Designing a minibinder against a bacterial MmcQ-like protein

This site on a bacterial MmcQ-like protein mixes aromatic and aliphatic side chains with carboxylates, amides and basic groups. A binder has to cover nonpolar surface while leaving the polar groups beside it either paired or in contact with water.

The target sequence is: MITLDKVRKLALALPEAKEEPHFEKISFRVSKKIFATVDQENKKIVLKFDQNDQDFFSAASKGSVYPIENKWGQQGWTCVEMKSTDLALFKDMLVVSYCGVAPKRLVEVVRQNSQYLKKNKFNL

The starting design, a helical minibinder of 80 residues, is: MSEEERKAFEELRKVFLKHLEGYAERGDVIPFMVVARALEELDDPEARKEMREFAKILEKVYEKTKDPELLKIIRELANA

Predicted complex (target, then binder):
């Protein structure tokens, strides 16, 4: 099960990431843009992807990752079930979401720092 | 191993191949790692052949990007 504490540790390890309240939820932002929100009451995380990555990660999950209904889902906002989503997949998704909204200079920092890839279970 | 897991992987493979050229051009390693991990979890007779085919795709991406993380994945898949 993915916990809020795990989300905090992973999200705030990304360059210049900040945690902010978002109504009754928690948001994680880079350069004021949301790359993750956590709805602790309903045990859901929301990430943002382009359509290609949304398709890919939805297919890579076993039903635990899916577009939000309506126009928000069409714009790339994607629900992640905290109870059933694999932690290794979530770590990958979080980095992809961050890189989709972060400034190019920070994306390059994340890519040059393979620490996130090396810490992944599959990352040899 | 369930039929549902095989069906889920086939959907993933289809979507991955649809976007493969874009991922390779941008050097997006993460989708390749996700597919490799899913292949290792299948553990059915067809999966070993699919691992070798996937390793060939990764070799082409490695030639373009020279990402050492891809080389590690390629070596693991080739030994399966």
């Amino acid at each position: 099960m993915i916990t809020l504490d795990k989300v905090r540790k992973l999200a705030l390890a990304l360059p210049e990431a900040k945690e902010e309240p978002h109504f009754e939820k928690i948001s994680f932002r880079v350069s004021k843009k949301i790359f993750a929100t956590v709805d602790q009451e309903n045990k859901k995380i929301v990430l943002k992807f382009d359509q290609n990555d949304q398709d890919f990660f939805s297919a890579a999950s076993k039903g635990s990752v899916y577009p939000i209904e309506n126009k928000w889902g069409q714009q790339g906002w994607t629900c992640v079930e905290m109870k059933s989503t694999d932690l290794a997949l979530f770590k990958d998704m979080l980095v992809v979401s961050y890189c989709g909204v972060a400034p190019k200079r920070l994306v390059e920092v994340v890519r040059q720092n393979s620490q996130y890839l090396k810490k992944n279970k599959f990352n040899l | 191993m369930s039929e549902e897991e095989r069906k889920a992987f086939e959907e993933l493979r289809k979507v991955f191949l649809k976007h493969l050229e874009g991922y390779a051009e941008r050097g997006d390693v993460i989708p390749f790692m996700v597919v490799a991990r899913a292949l290792e979890e299948l553990d059915d007779p067809e999966a070993r052949k699919e691992m070798r085919e996937f390793a060939k795709i990764l070799e082409k991406v490695y030639e373009k990007t020279k990402d050492p993380e891809l080389l590690k994945i390629i070596r693991e898949l080739a030994n399966a």

Every structure here is predicted, and every effect reflects a model's assessment of the interface rather than a measurement. Each variant is made from, and compared with, the working design, meaning the best so far. Replacements are always in the binder.

1. E5V+L12I+H19R+E40N is predicted to bind much worse. In the starting design, binder L12 rests against target F56, A59 and A60, and binder H19 hydrogen bonds to target N52. The variant has no reliable placement, so its contacts cannot be read and no single replacement can be blamed.

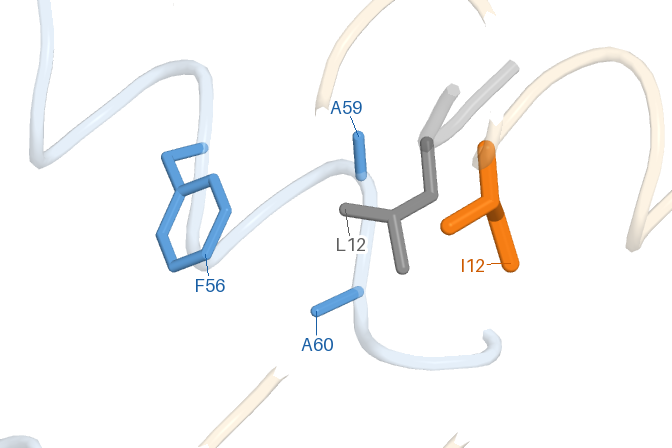
L12I near target F56, A59 and A60, with the old side chain gray, the new one orange and target residues blue. Only one of the repeated predictions is pictured each time, with dashes for its possible hydrogen bonds; a bond that most other predictions lack is treated as absent in the text.

2. V34I+A36F is much less likely to bind, by the model, and its position is uncertain. On binder helix 2, V34 meets target F56, L89 and D92, while A36 meets target F122. Both replacements add bulk, so crowding is a plausible cause.

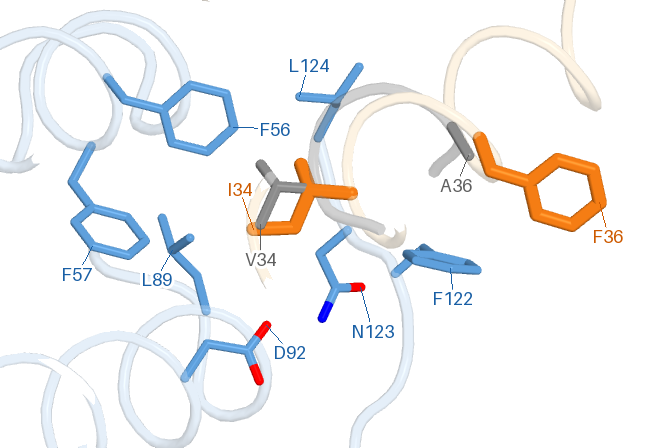
V34I+A36F with target F56, L89, D92 and F122.

3. E11M+E40I is predicted to bind worse. The methionine on helix 1 only grazes target A59, while binder positions 40 and 76 both lose contact with target F122. The added hydrophobic side chains find little to cover.

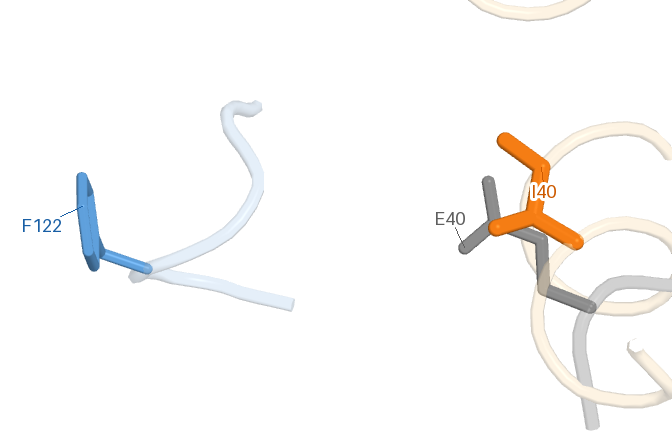
E40I near target F122.

4. E40K is predicted to bind better and becomes the working design. Like isoleucine, lysine gives up the glutamate's contact with target F122, and binder R37 leaves that ring too. The contacts do not explain the gain, though the charge reversal might act at longer range.

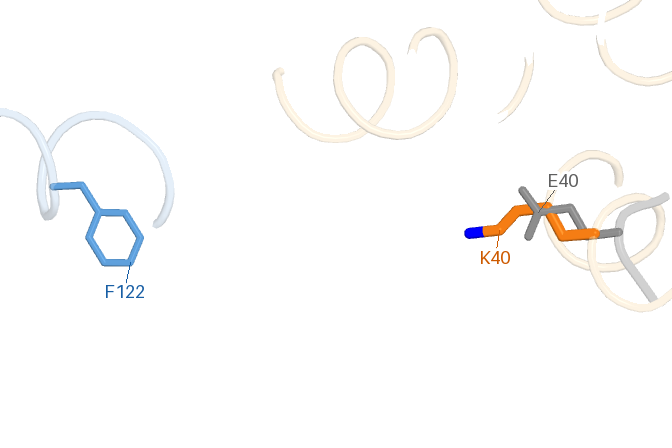
E40K near target F122.

5. With L12M+K18N+K66T+P68Q, the design is predicted to bind much worse. The methionine keeps target F56 and A60 but loses A59, and the asparagine drops the lysine's salt bridge to target D55. Binder Y23 also leaves target F56. These helix 1 losses may outweigh the new contacts of binder K40 with target N123 and L124.

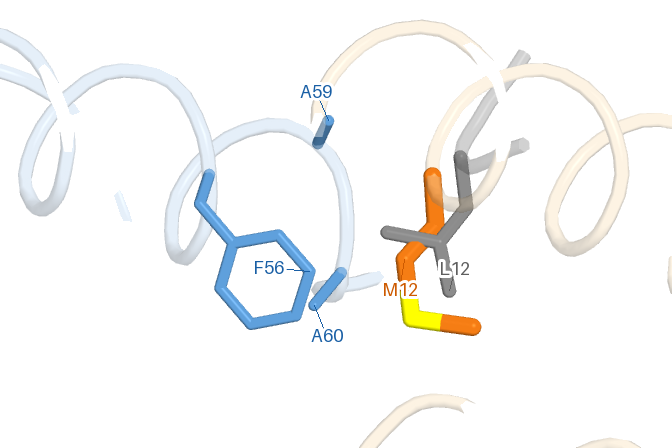
L12M with target F56, A59 and A60.

6. By the model, A8E+L12Y+D67S+E69D is far less likely to bind. Binder A8 had touched target K62, and binder L12 the patch around target F56. Tyrosine may be too large or polar for the leucine's place, but no dependable complex emerges to check this.

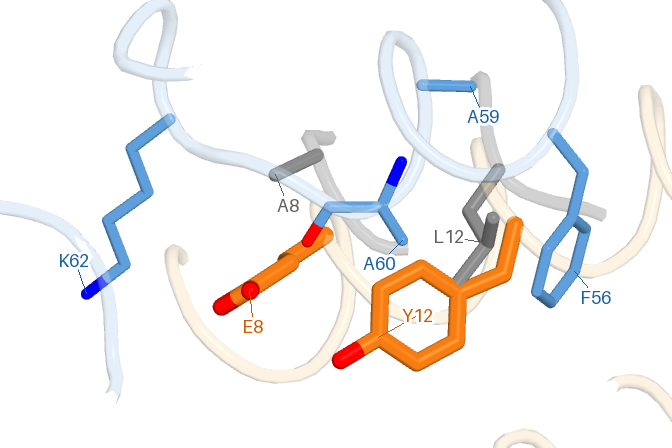
L12Y+A8E with target F56, A59, A60 and K62.

7. K18L+R26K+R37P+T65S is predicted to bind far worse, with no trustworthy arrangement of the chains. Binder K18 and R37 had formed salt bridges with target D55 and D92, respectively. Both positive charges are gone, and proline, which lacks a backbone amide hydrogen, may also disrupt helix 2.

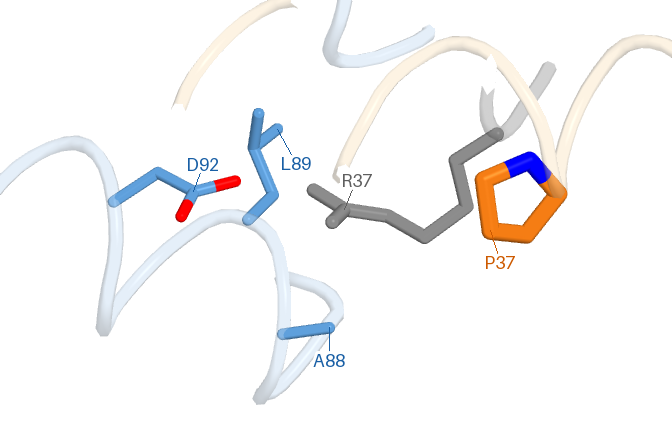
R37P laid onto the earlier design's pose, with target A88, L89 and D92.

8. H19N+I30M is much less likely to bind, by the model, which cannot place it reliably. Binder H19 had touched target N52 and hydrogen bonded to target D55, while binder I30 sat against target F57, D92, V95 and V96. Asparagine may lack the reach, or flexible methionine may fit the patch less snugly.

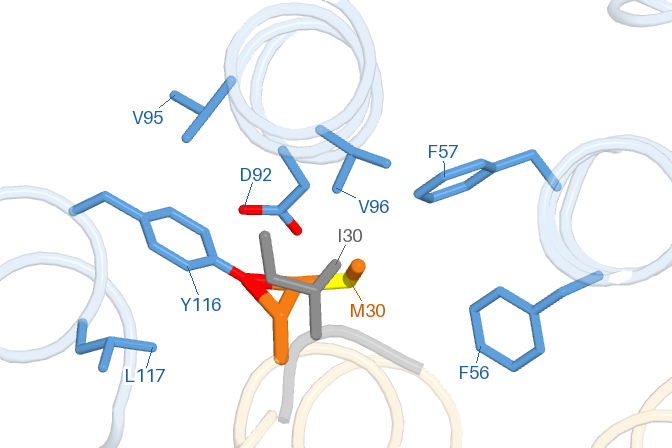
I30M among target F56, F57, D92, V95 and V96.

9. A8Q+V15L+T65V+D67Y is predicted to bind much worse. The glutamine hydrogen bonds to the backbone of target S61, but the leucine keeps only target D55, losing the valine's contacts with F56 and A59. Binder K18, H19 and Y23 lose polar links to target D55 and N52, suggesting that helix 1 sits less well.

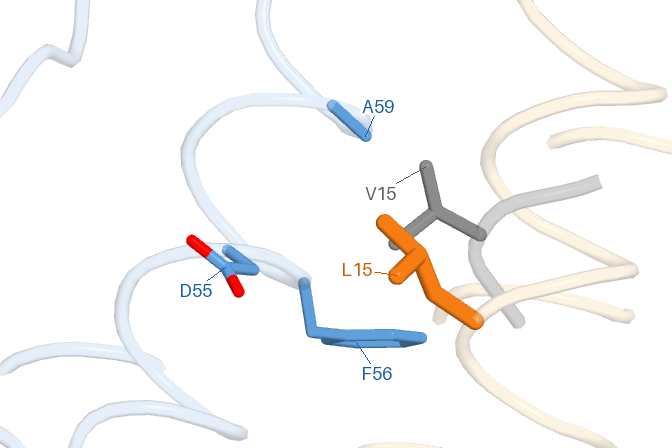
V15L with target D55, F56 and A59.

10. L12W+Y23H+V35Y+E69Q leaves the design far less likely to bind, by the model, and without a clear binding mode. Binder L12, Y23 and V35 had all touched target F56. Two large new rings may overfill the space around it.

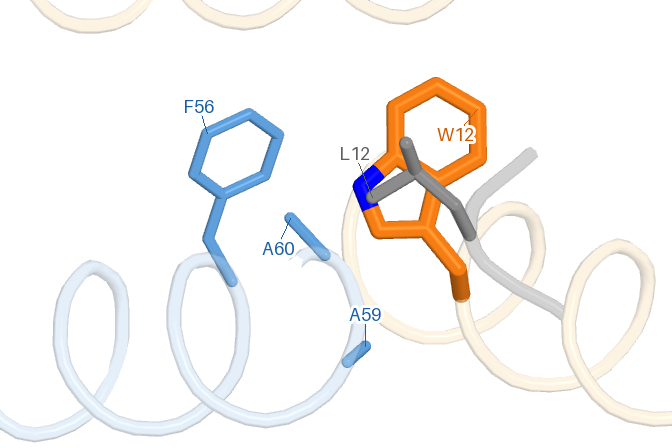
L12W with target F56, A59 and A60.

11. G22R+L58I is more likely to bind, by the model, and both replacements are carried forward. Where glycine on helix 1 had no lasting contact, arginine forms a salt bridge with target D50 and lies against target N52, although binder Y23 loses its hydrogen bonds. The charge pair may help, but so may L58I, which lies off the interface on helix 3.

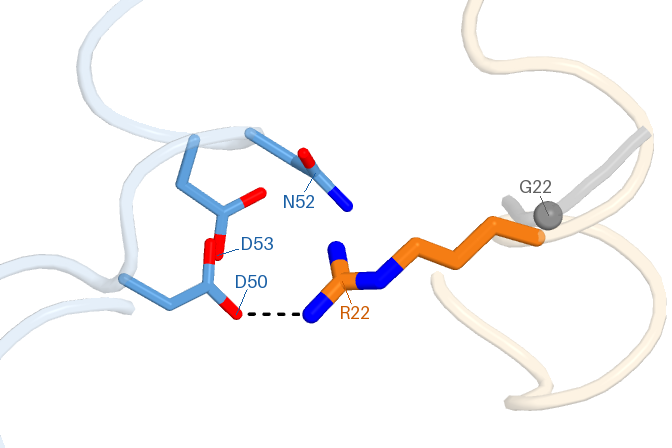
G22R with target D50, N52 and D53.

12. H19F+Y23W+P45E+F54M is predicted to bind better and becomes the working design. Binder F19 stays against target N52 without the histidine's hydrogen bond to target D55. Where tyrosine had come to make only glancing contact, tryptophan covers target N52 and F56 and hydrogen bonds to target D53. Its broad ring and NH group seem suited to this mixed surface, though its share of the gain is unknown. The helix 3 replacements stay off the target, and binder K18 loses its salt bridge.

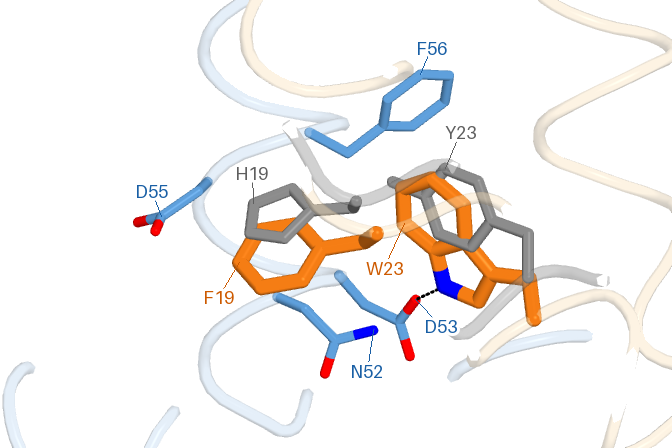
Y23W+H19F with target N52, D53, D55 and F56.

13. L12V+R37G+K40R+E76V is predicted to bind far worse and has no credible placement. Valine shortens the side chain that reached target F56, A59 and A60. Glycine removes the arginine that paired with target D92 and touched target A88 and F122, and it may also loosen helix 2.

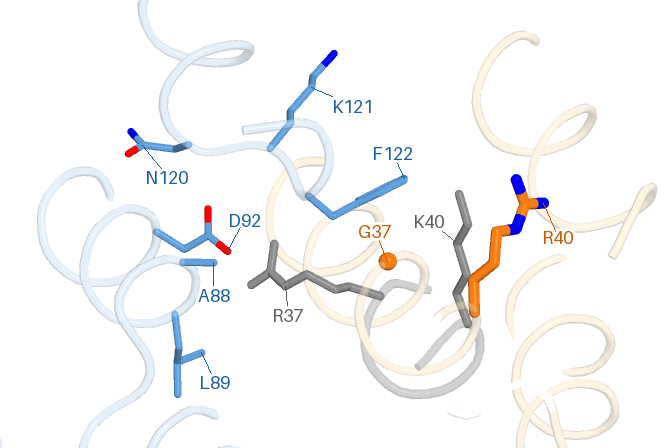
R37G+K40R laid onto the earlier design's pose, with target A88, D92 and F122.

14. By the model, L20I+E21D+M33R+E69Q is more likely to bind, and all four replacements are kept. The methionine had only brushed the target, whereas binder R33 pairs with target D92, hydrogen bonds to target S114 and touches target Q115. On helix 4, where glutamate had no lasting contact, binder Q69 hydrogen bonds to target S114 and the backbone of target R111. These links plausibly outweigh the arginine's nearness to positive target K118 and the loss of contacts with target F122. Binder positions 20 and 21 remain off the interface.

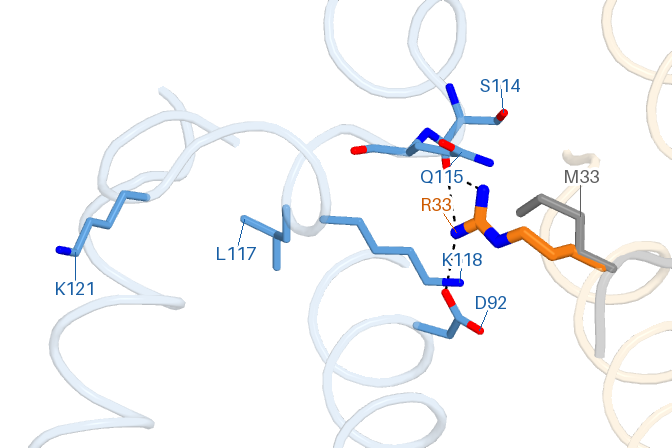
M33R with target D92, S114, Q115 and K118.

15. K72H is predicted to bind about equally well, and the working design stands. The lysine on helix 4 only skims target Q115, and histidine has no regular partner. Binder R33 loses its contacts with target S114, which suggests that these are dispensable.

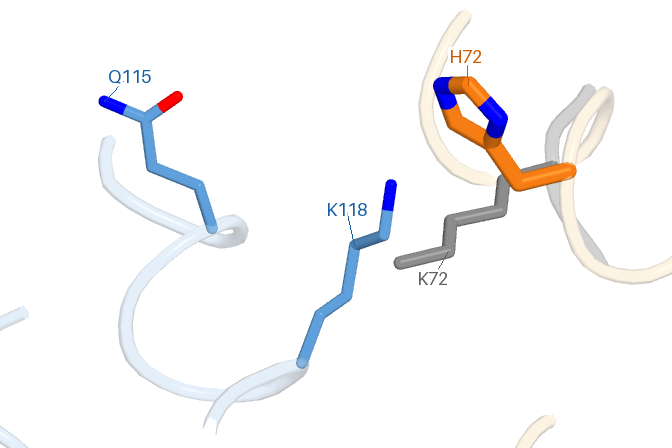
K72H near target Q115 and K118.

16. V15I+W23Y is far less likely to bind, by the model, and its docking is uncertain. Isoleucine adds bulk where valine met target D55 and F56, and tyrosine replaces the indole that linked target D53 and F56. Earlier working designs tolerated tyrosine, which casts suspicion on binder position 15 without isolating it.

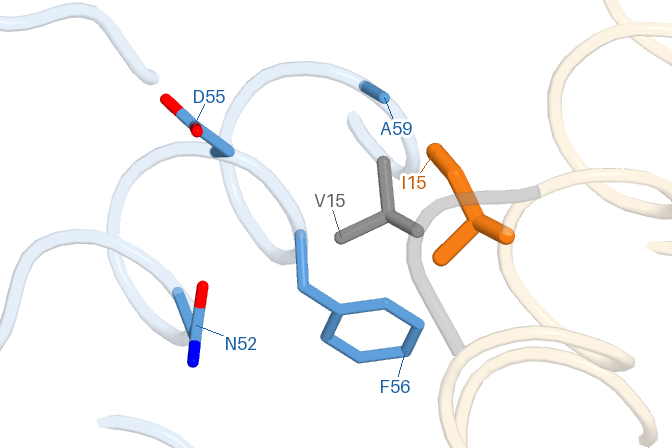
V15I with target N52, D55, F56 and A59.

17. F19T+W23Y+P31I+Q69E is predicted to bind much worse. Binder I31 still touches target F56, but the smaller side chains at binder positions 19 and 23 lose their hold on target N52, D53 and F56. Glutamate cannot donate hydrogen bonds as glutamine can, and binder position 69 loses its links to target R111 and S114. A new salt bridge from binder E41 to target K62 apparently does not compensate.

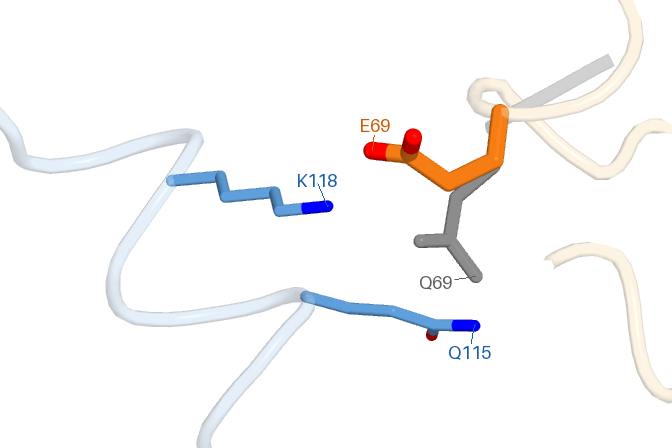
Q69E with target Q115 and K118, the old binder laid onto the new pose.

The best design overall is variant 14, predicted to bind far better than the start, with a confidently modelled interface. It carries H19F+L20I+E21D+G22R+Y23W+M33R+E40K+P45E+F54M+L58I+E69Q.

Its sequence is: MSEEERKAFEELRKVFLKFIDRWAERGDVIPFRVVARALKELDDEEARKEMREMAKIIEKVYEKTKDPQLLKIIRELANA

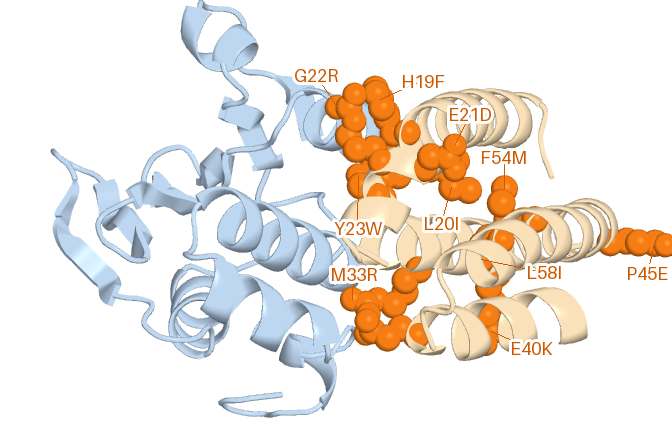
The final complex, with the target pale blue, the binder pale orange and side chains that differ from the start as orange spheres.

The predictions favor a close nonpolar fit around target F56, supplied by binder L12, V15, F16, P31, V34 and V35, with binder I30 covering target V95 and V96. Beside this core they favor aromatic rings at binder positions 19 and 23, the latter able to donate a hydrogen bond to target D53.

Around the rim, they favor long side chains that donate hydrogen bonds: binder R22 and R26 toward target D50, N52 and D53, binder R33 and R37 toward target D92, and binder Q69 toward target R111 and S114. Most of these preferences are inferred from grouped replacements, and lysine at binder position 40 is the only gain shown alone. With that caution, the predictions argue against replacing binder L12 or I30, enlarging V15, V34 or V35, shrinking the rings at 19 and 23, or exchanging R37 for proline or glycine.